Designing a nanobody against a divalent cation tolerance protein

The target is a divalent cation tolerance protein from Pseudonocardiaceae.

Target sequence: MVVHLLVTTTTPNRESGANLATSALSAHLAATSQLIGPLDSFFWHLGENGTGEEWNVTFKTTDARYAELEAHIVENHPWKKPEVTAVEIVRGTDAYLRWVEEATTDRSSSG

Starting nanobody, numbered sequentially along the chain: EVQLVESGGGVVQPGGSLRLSCVASRISDDSNYMAWYRQTPGNQRDWLATINANDTTMYADSVKGRFTVSRDNAKNTVYLQMNSLRPEDTALYYCRDGRASYWGQGTLVTVSS

The structures and binding effects described here are a prediction model's guesses, presumably sensible but never measured.

The first variant, S28Y/A53P/A100Y, is predicted to weaken binding. It alters all three of the nanobody's binding loops, putting tyrosines in CDR1 and CDR3 and a proline in CDR2. Neither it nor the starting design can be placed reliably on the target, so contacts cannot explain the result.

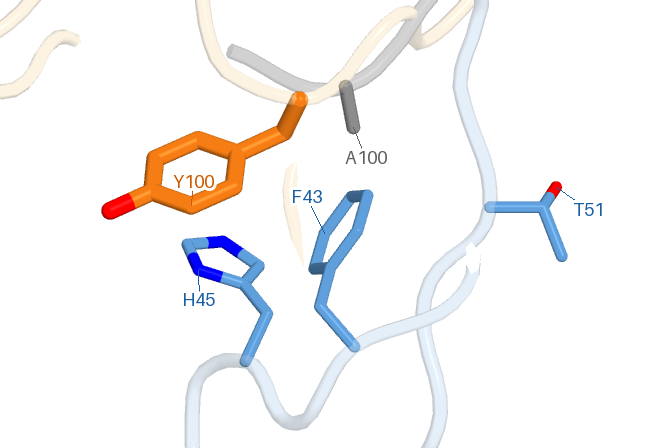
A100Y, with the old side chain in gray, the new one in orange, and target F43, H45 and T51 in blue. These views use one predicted model apiece and draw its polar contacts as dashes; the description keeps to bonds found in a majority of the models.

Y33R also reduces predicted binding. An aromatic ring in CDR1 gives way to a flexible, positive side chain, and the binder's placement remains uncertain.

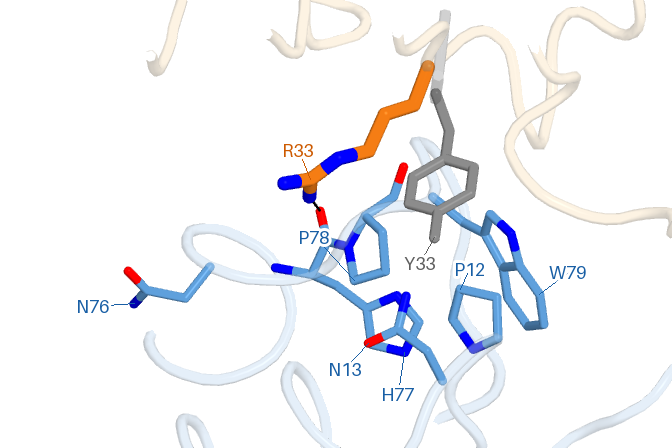
Y33R with target P12, N13, P78 and W79.

N54L is expected to be a weaker binder than the start. Leucine lacks the hydrogen-bonding amide of this CDR2 asparagine, but there is no dependable complex to show whether that matters here.

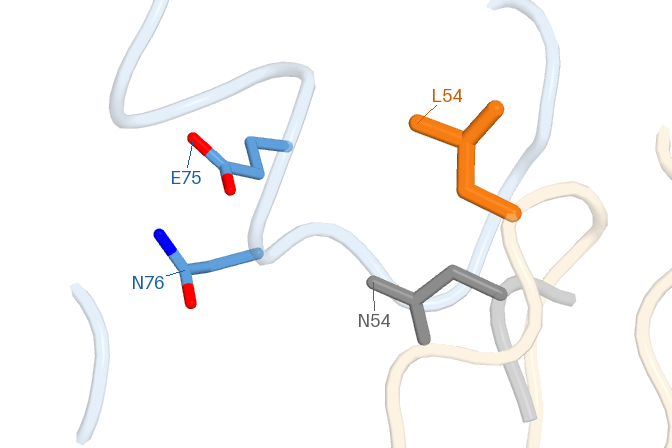
N54L with target E75 and N76.

With I27F/S28R/N52L, predicted binding is reduced. CDR1 gains bulk and positive charge while CDR2 loses a polar group, again without a settled position on the target. The start remains the running best.

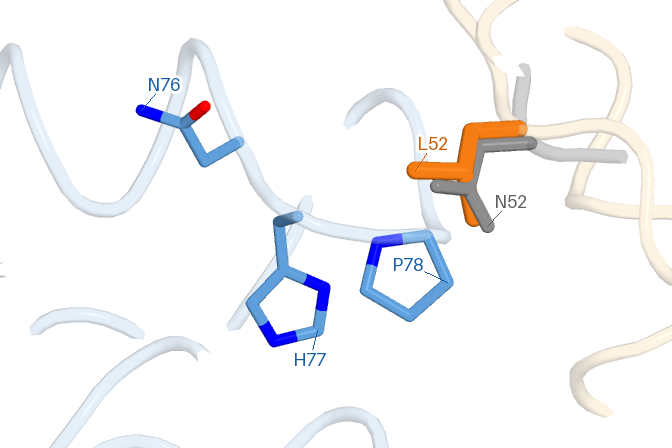
N52L with target N76, H77 and P78.

R96K is predicted to strengthen binding and becomes the running best. The nanobody now takes a defined position, although its K96, at the base of CDR3, makes no consistent target contact. Lysine keeps the charge with a smaller end group, so the benefit may be indirect, perhaps through how the loop sits.

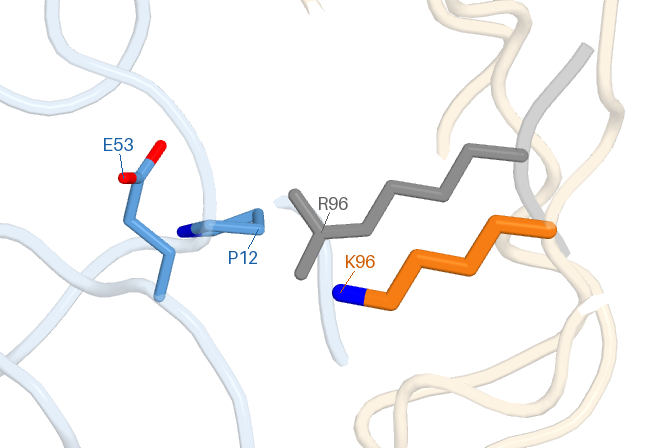
R96K with target P12 and E53.

A53I/Y59R/A100I greatly reduces predicted binding. In the running best, binder A53 lies against target W79 and K80 and forms a backbone hydrogen bond with target P78, while binder A100 rests on target F43 and H45. Binder Y59 has no regular partner. The variant loses its defined placement, possibly because branched isoleucine crowds a site that suits alanine.

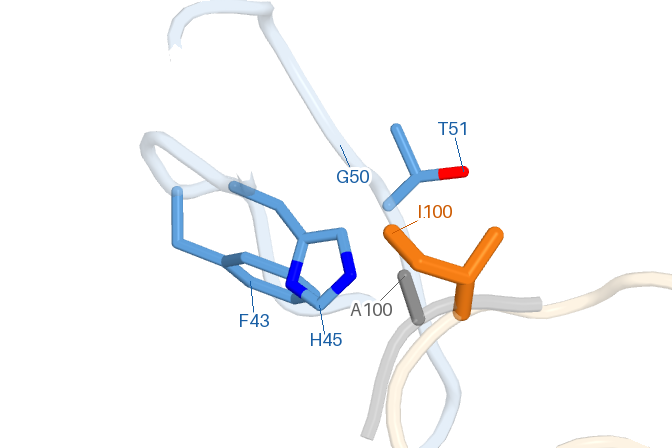
A100I with target F43, H45, G50 and T51.

S28D/D29Q/S101D is expected to be a stronger binder, and all three edits carry forward. In CDR3, D101 keeps serine's backbone hydrogen bond to target T51, and adds contact with target G52 and a hydrogen bond to the backbone of target E53. In CDR1, D28 sits more firmly against target H45, while position 29 trades a faint contact with target L46 for one with K80. Binder D30 gains backbone hydrogen bonds to target K80 and K81, though binder N32 eases away from K80. Better backbone pairing by either loop could account for the gain.

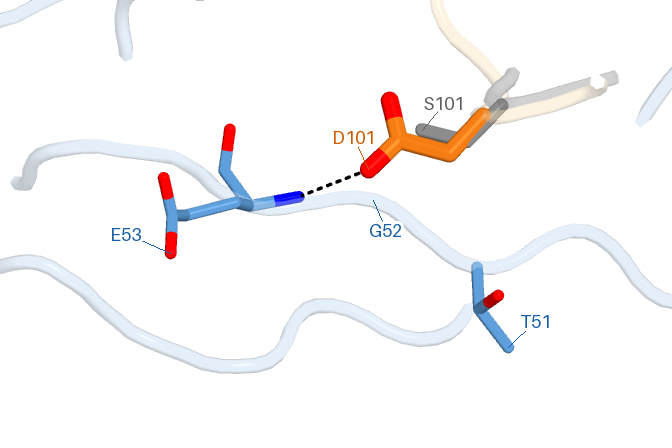
S101D with target T51, G52 and E53.

Q29D/S31D/A100G is predicted to weaken binding sharply. Binder S31 lies against target W79 and pairs with the backbone of K80, whereas D31 only grazes them. Glycine at binder position 100 removes the methyl group and most of the packing on target F43 and H45. Position 29 changes little, but binder D30 loses its backbone bond to target K80. Both loops appear to loosen.

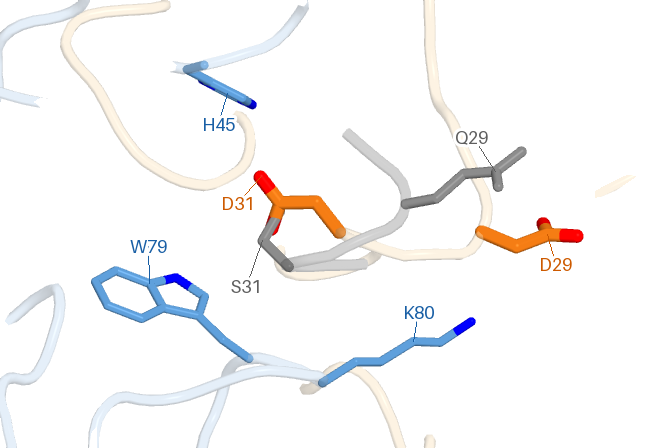
S31D and Q29D with target H45, W79 and K80.

Predicted binding improves with N32D/Y33G/T56I/A100P, the new running best. Binder D32 hydrogen-bonds to the backbone of target K80, I56 reaches target E75 and N76, and P100 keeps the contact with target F43 and H45 while perhaps stiffening CDR3. Removing the binder's Y33 ring gives up packing on target P12, P78 and W79 and a hydrogen bond to target N13. However, binder Y37 now bonds to that asparagine, T50 meets target P78, and N52 bonds to the backbone of target E75. The nanobody seems to resettle, with its E1 and R26 letting go of target E48 and L46. No single edit can be credited.

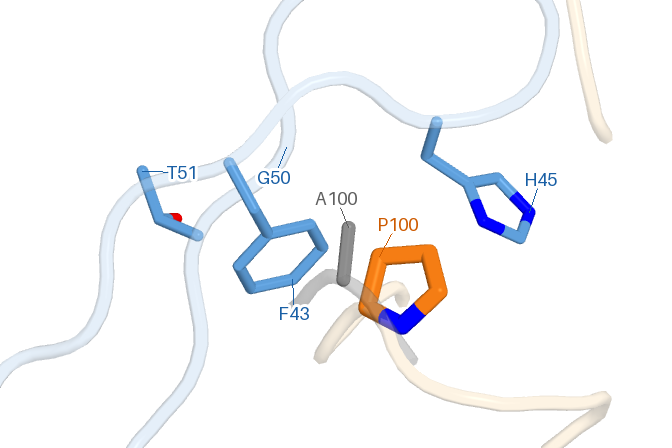
A100P with target F43, H45, G50 and T51.

N54R is expected to be a much weaker binder. The binder's asparagine hydrogen-bonds to the backbone of target E75, near the end of a helix. Arginine bonds to the backbone of target V74 instead and leans on both residues, while binder I56 loses its contact with E75. Together with N54L, this suggests that a short polar side chain fits best here.

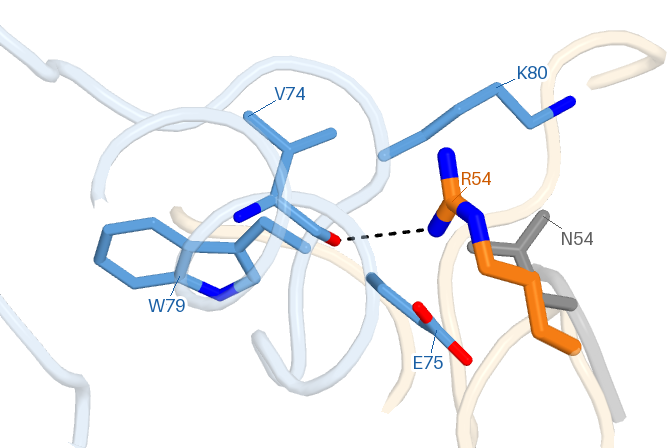
N54R with target V74, E75, W79 and K80.

For D32T/T50V/R99L, predicted binding falls steeply, and the complex becomes uncertain. In the running best, binder R99 lies against target F43 and W79 and forms a salt bridge with target E54. Leucine could supply a nonpolar surface but not the charge. The other edits may also disturb binder D32's bond to the target K80 backbone and binder T50's fit against target P78.

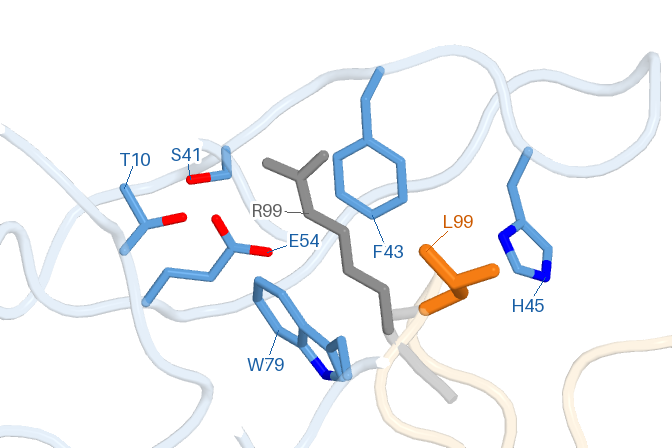
R99L, laid onto the earlier design's pose, with target F43, E54 and W79.

D30R/M34K/M58Q is predicted to strengthen binding and is kept. Binder M58 only brushes target N76 and P78, whereas Q58 rests against target N19 and hydrogen-bonds to it. Binder position 30 gives up a salt bridge with target K80, and position 34 has no consistent contact before or after. Meanwhile, binder Q29 bonds to target H45 and joins binder R26 against target L46. These additions may outweigh the lost charge pair.

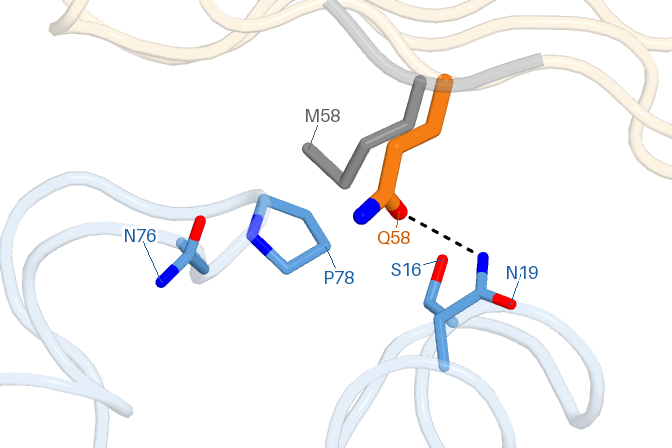
M58Q with target S16, N19, N76 and P78.

S31A/D32N/K96R greatly reduces predicted binding and leaves no reliable placement. It removes the hydroxyl of binder S31 and the charge of D32, both residues that hydrogen-bond to target K80. It also restores arginine at binder position 96, where lysine only skims target P12. The earlier R96K result makes that reversal a plausible contributor.

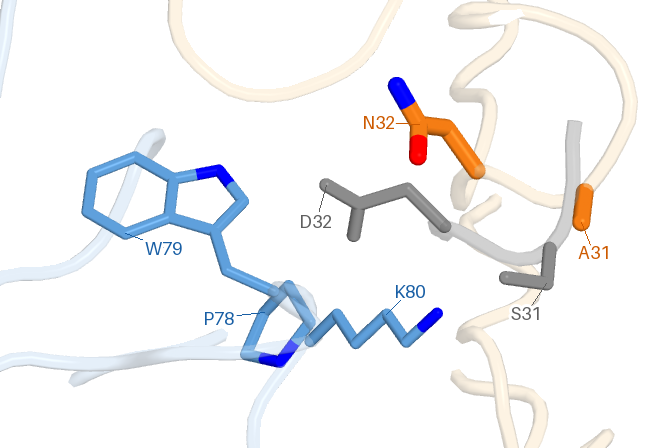
D32N and S31A with target P78, W79 and K80.

N52L/G98P/R99Q is expected to be a far weaker binder, with no well-defined complex. Leucine's side chain cannot reproduce binder N52's hydrogen bonds to the backbone of target E75 and H77, and glutamine cannot keep binder R99's salt bridge with target E54. Proline may also distort CDR3 at G98, which lightly touches target W79.

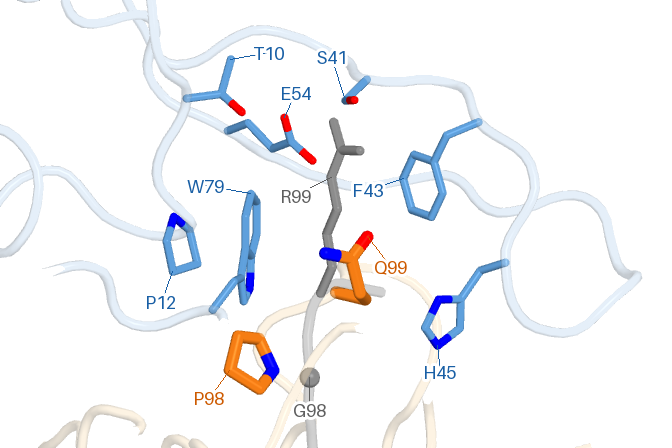
R99Q and G98P with target F43, E54 and W79.

D28S/S31P/G98R is predicted to weaken binding severely, and the placement is again unreliable. Binder D28 has only a glancing contact with target L46, so the other edits are likelier causes. Proline removes both the hydroxyl and the backbone NH of binder S31, a partner of target K80, and arginine may be too large beside target W79.

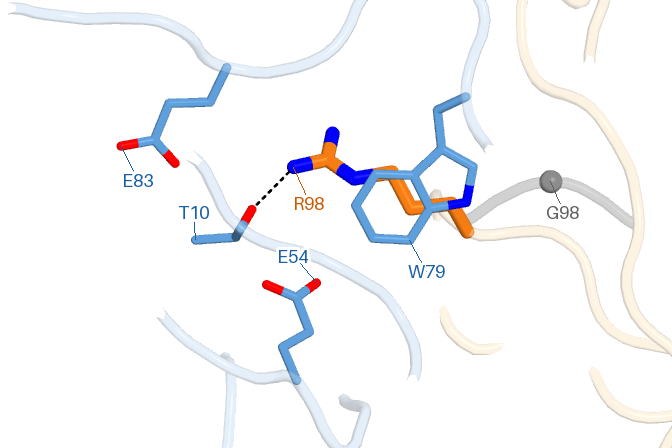
G98R with target T10, E54, W79 and E83.

With D28S/Q29D/Q58N, predicted binding is improved, giving a new running best. Binder D29 exchanges glutamine's contacts with target H45 and L46 for a salt bridge with target K80. Binder S28 still grazes target L46, R26 loses its contact there, and the shorter N58 loses the hydrogen bond to target N19. The salt bridge may compensate. The earlier variant containing Q29D forms no such bridge, so the edit's effect seems to depend on its surroundings.

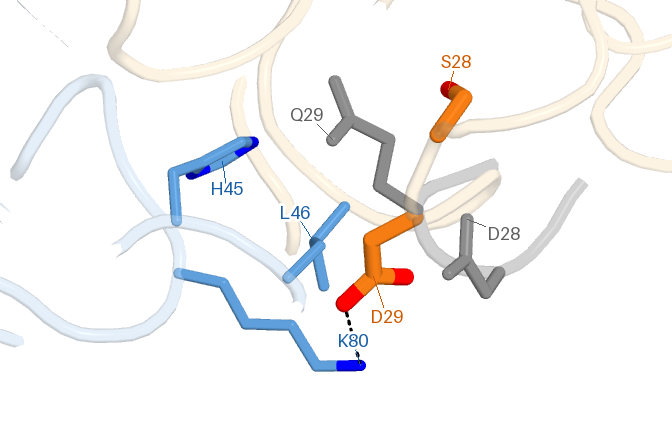
Q29D and D28S with target H45, L46 and K80.

G33Y/A53S/N54K is expected to be a much weaker binder and cannot be placed with confidence. Lysine replaces the binder asparagine that bonds to the target E75 backbone, echoing N54R, and serine adds polarity where binder A53 meets target K80. The restored tyrosine may also no longer fit near target P78.

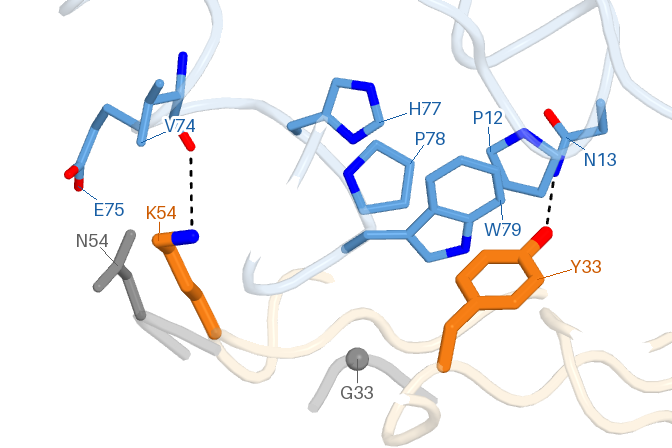
G33Y and N54K with target P12, N13, E75, P78 and W79.

The overall best design carries D30R/N32D/Y33G/M34K/T56I/M58N/R96K/A100P/S101D, with positions 28 and 29 back at their starting residues. It is predicted to bind far more strongly than the start, through a confidently modelled interface.

Final sequence: EVQLVESGGGVVQPGGSLRLSCVASRISDRSDGKAWYRQTPGNQRDWLATINANDITNYADSVKGRFTVSRDNAKNTVYLQMNSLRPEDTALYYCKDGRPDYWGQGTLVTVSS

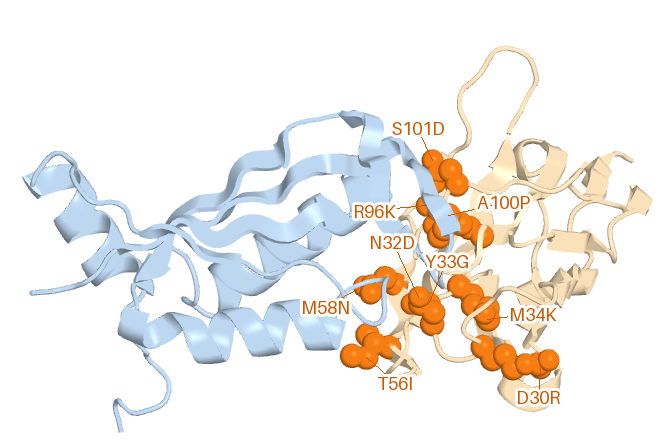
The final complex, with the target in pale blue, the binder in pale orange, and side chains that differ from the start as orange spheres.

The predictions favor a binder that hydrogen-bonds to this target's exposed backbone and covers its aromatic residues. In CDR3, that means R99 against target F43 and W79 with its charge paired to E54, a compact proline or alanine at 100 against target F43 and H45, and D101 along the target strand from T51 to E53. Lysine is favored over arginine at binder position 96, despite making little contact.

In CDR1, the favored design surrounds target K80 with the short polar or acidic D29, S31 and D32, and has glycine at 33. In CDR2, N52 and N54 bond to the target backbone around E75, while T50, A53 and I56 fit against target P78, K80 and E75 respectively. The binder's framework contributes too, with Y37 and W47 at target N13 and E1 at target E48.

The predictions disfavor long or nonpolar replacements for binder N54. They also argue against losing the polar groups at binder positions 31 and 52 or the charge at 99, replacing G98, and putting bulky residues or glycine at 100, though these lessons come from combined edits and are less certain.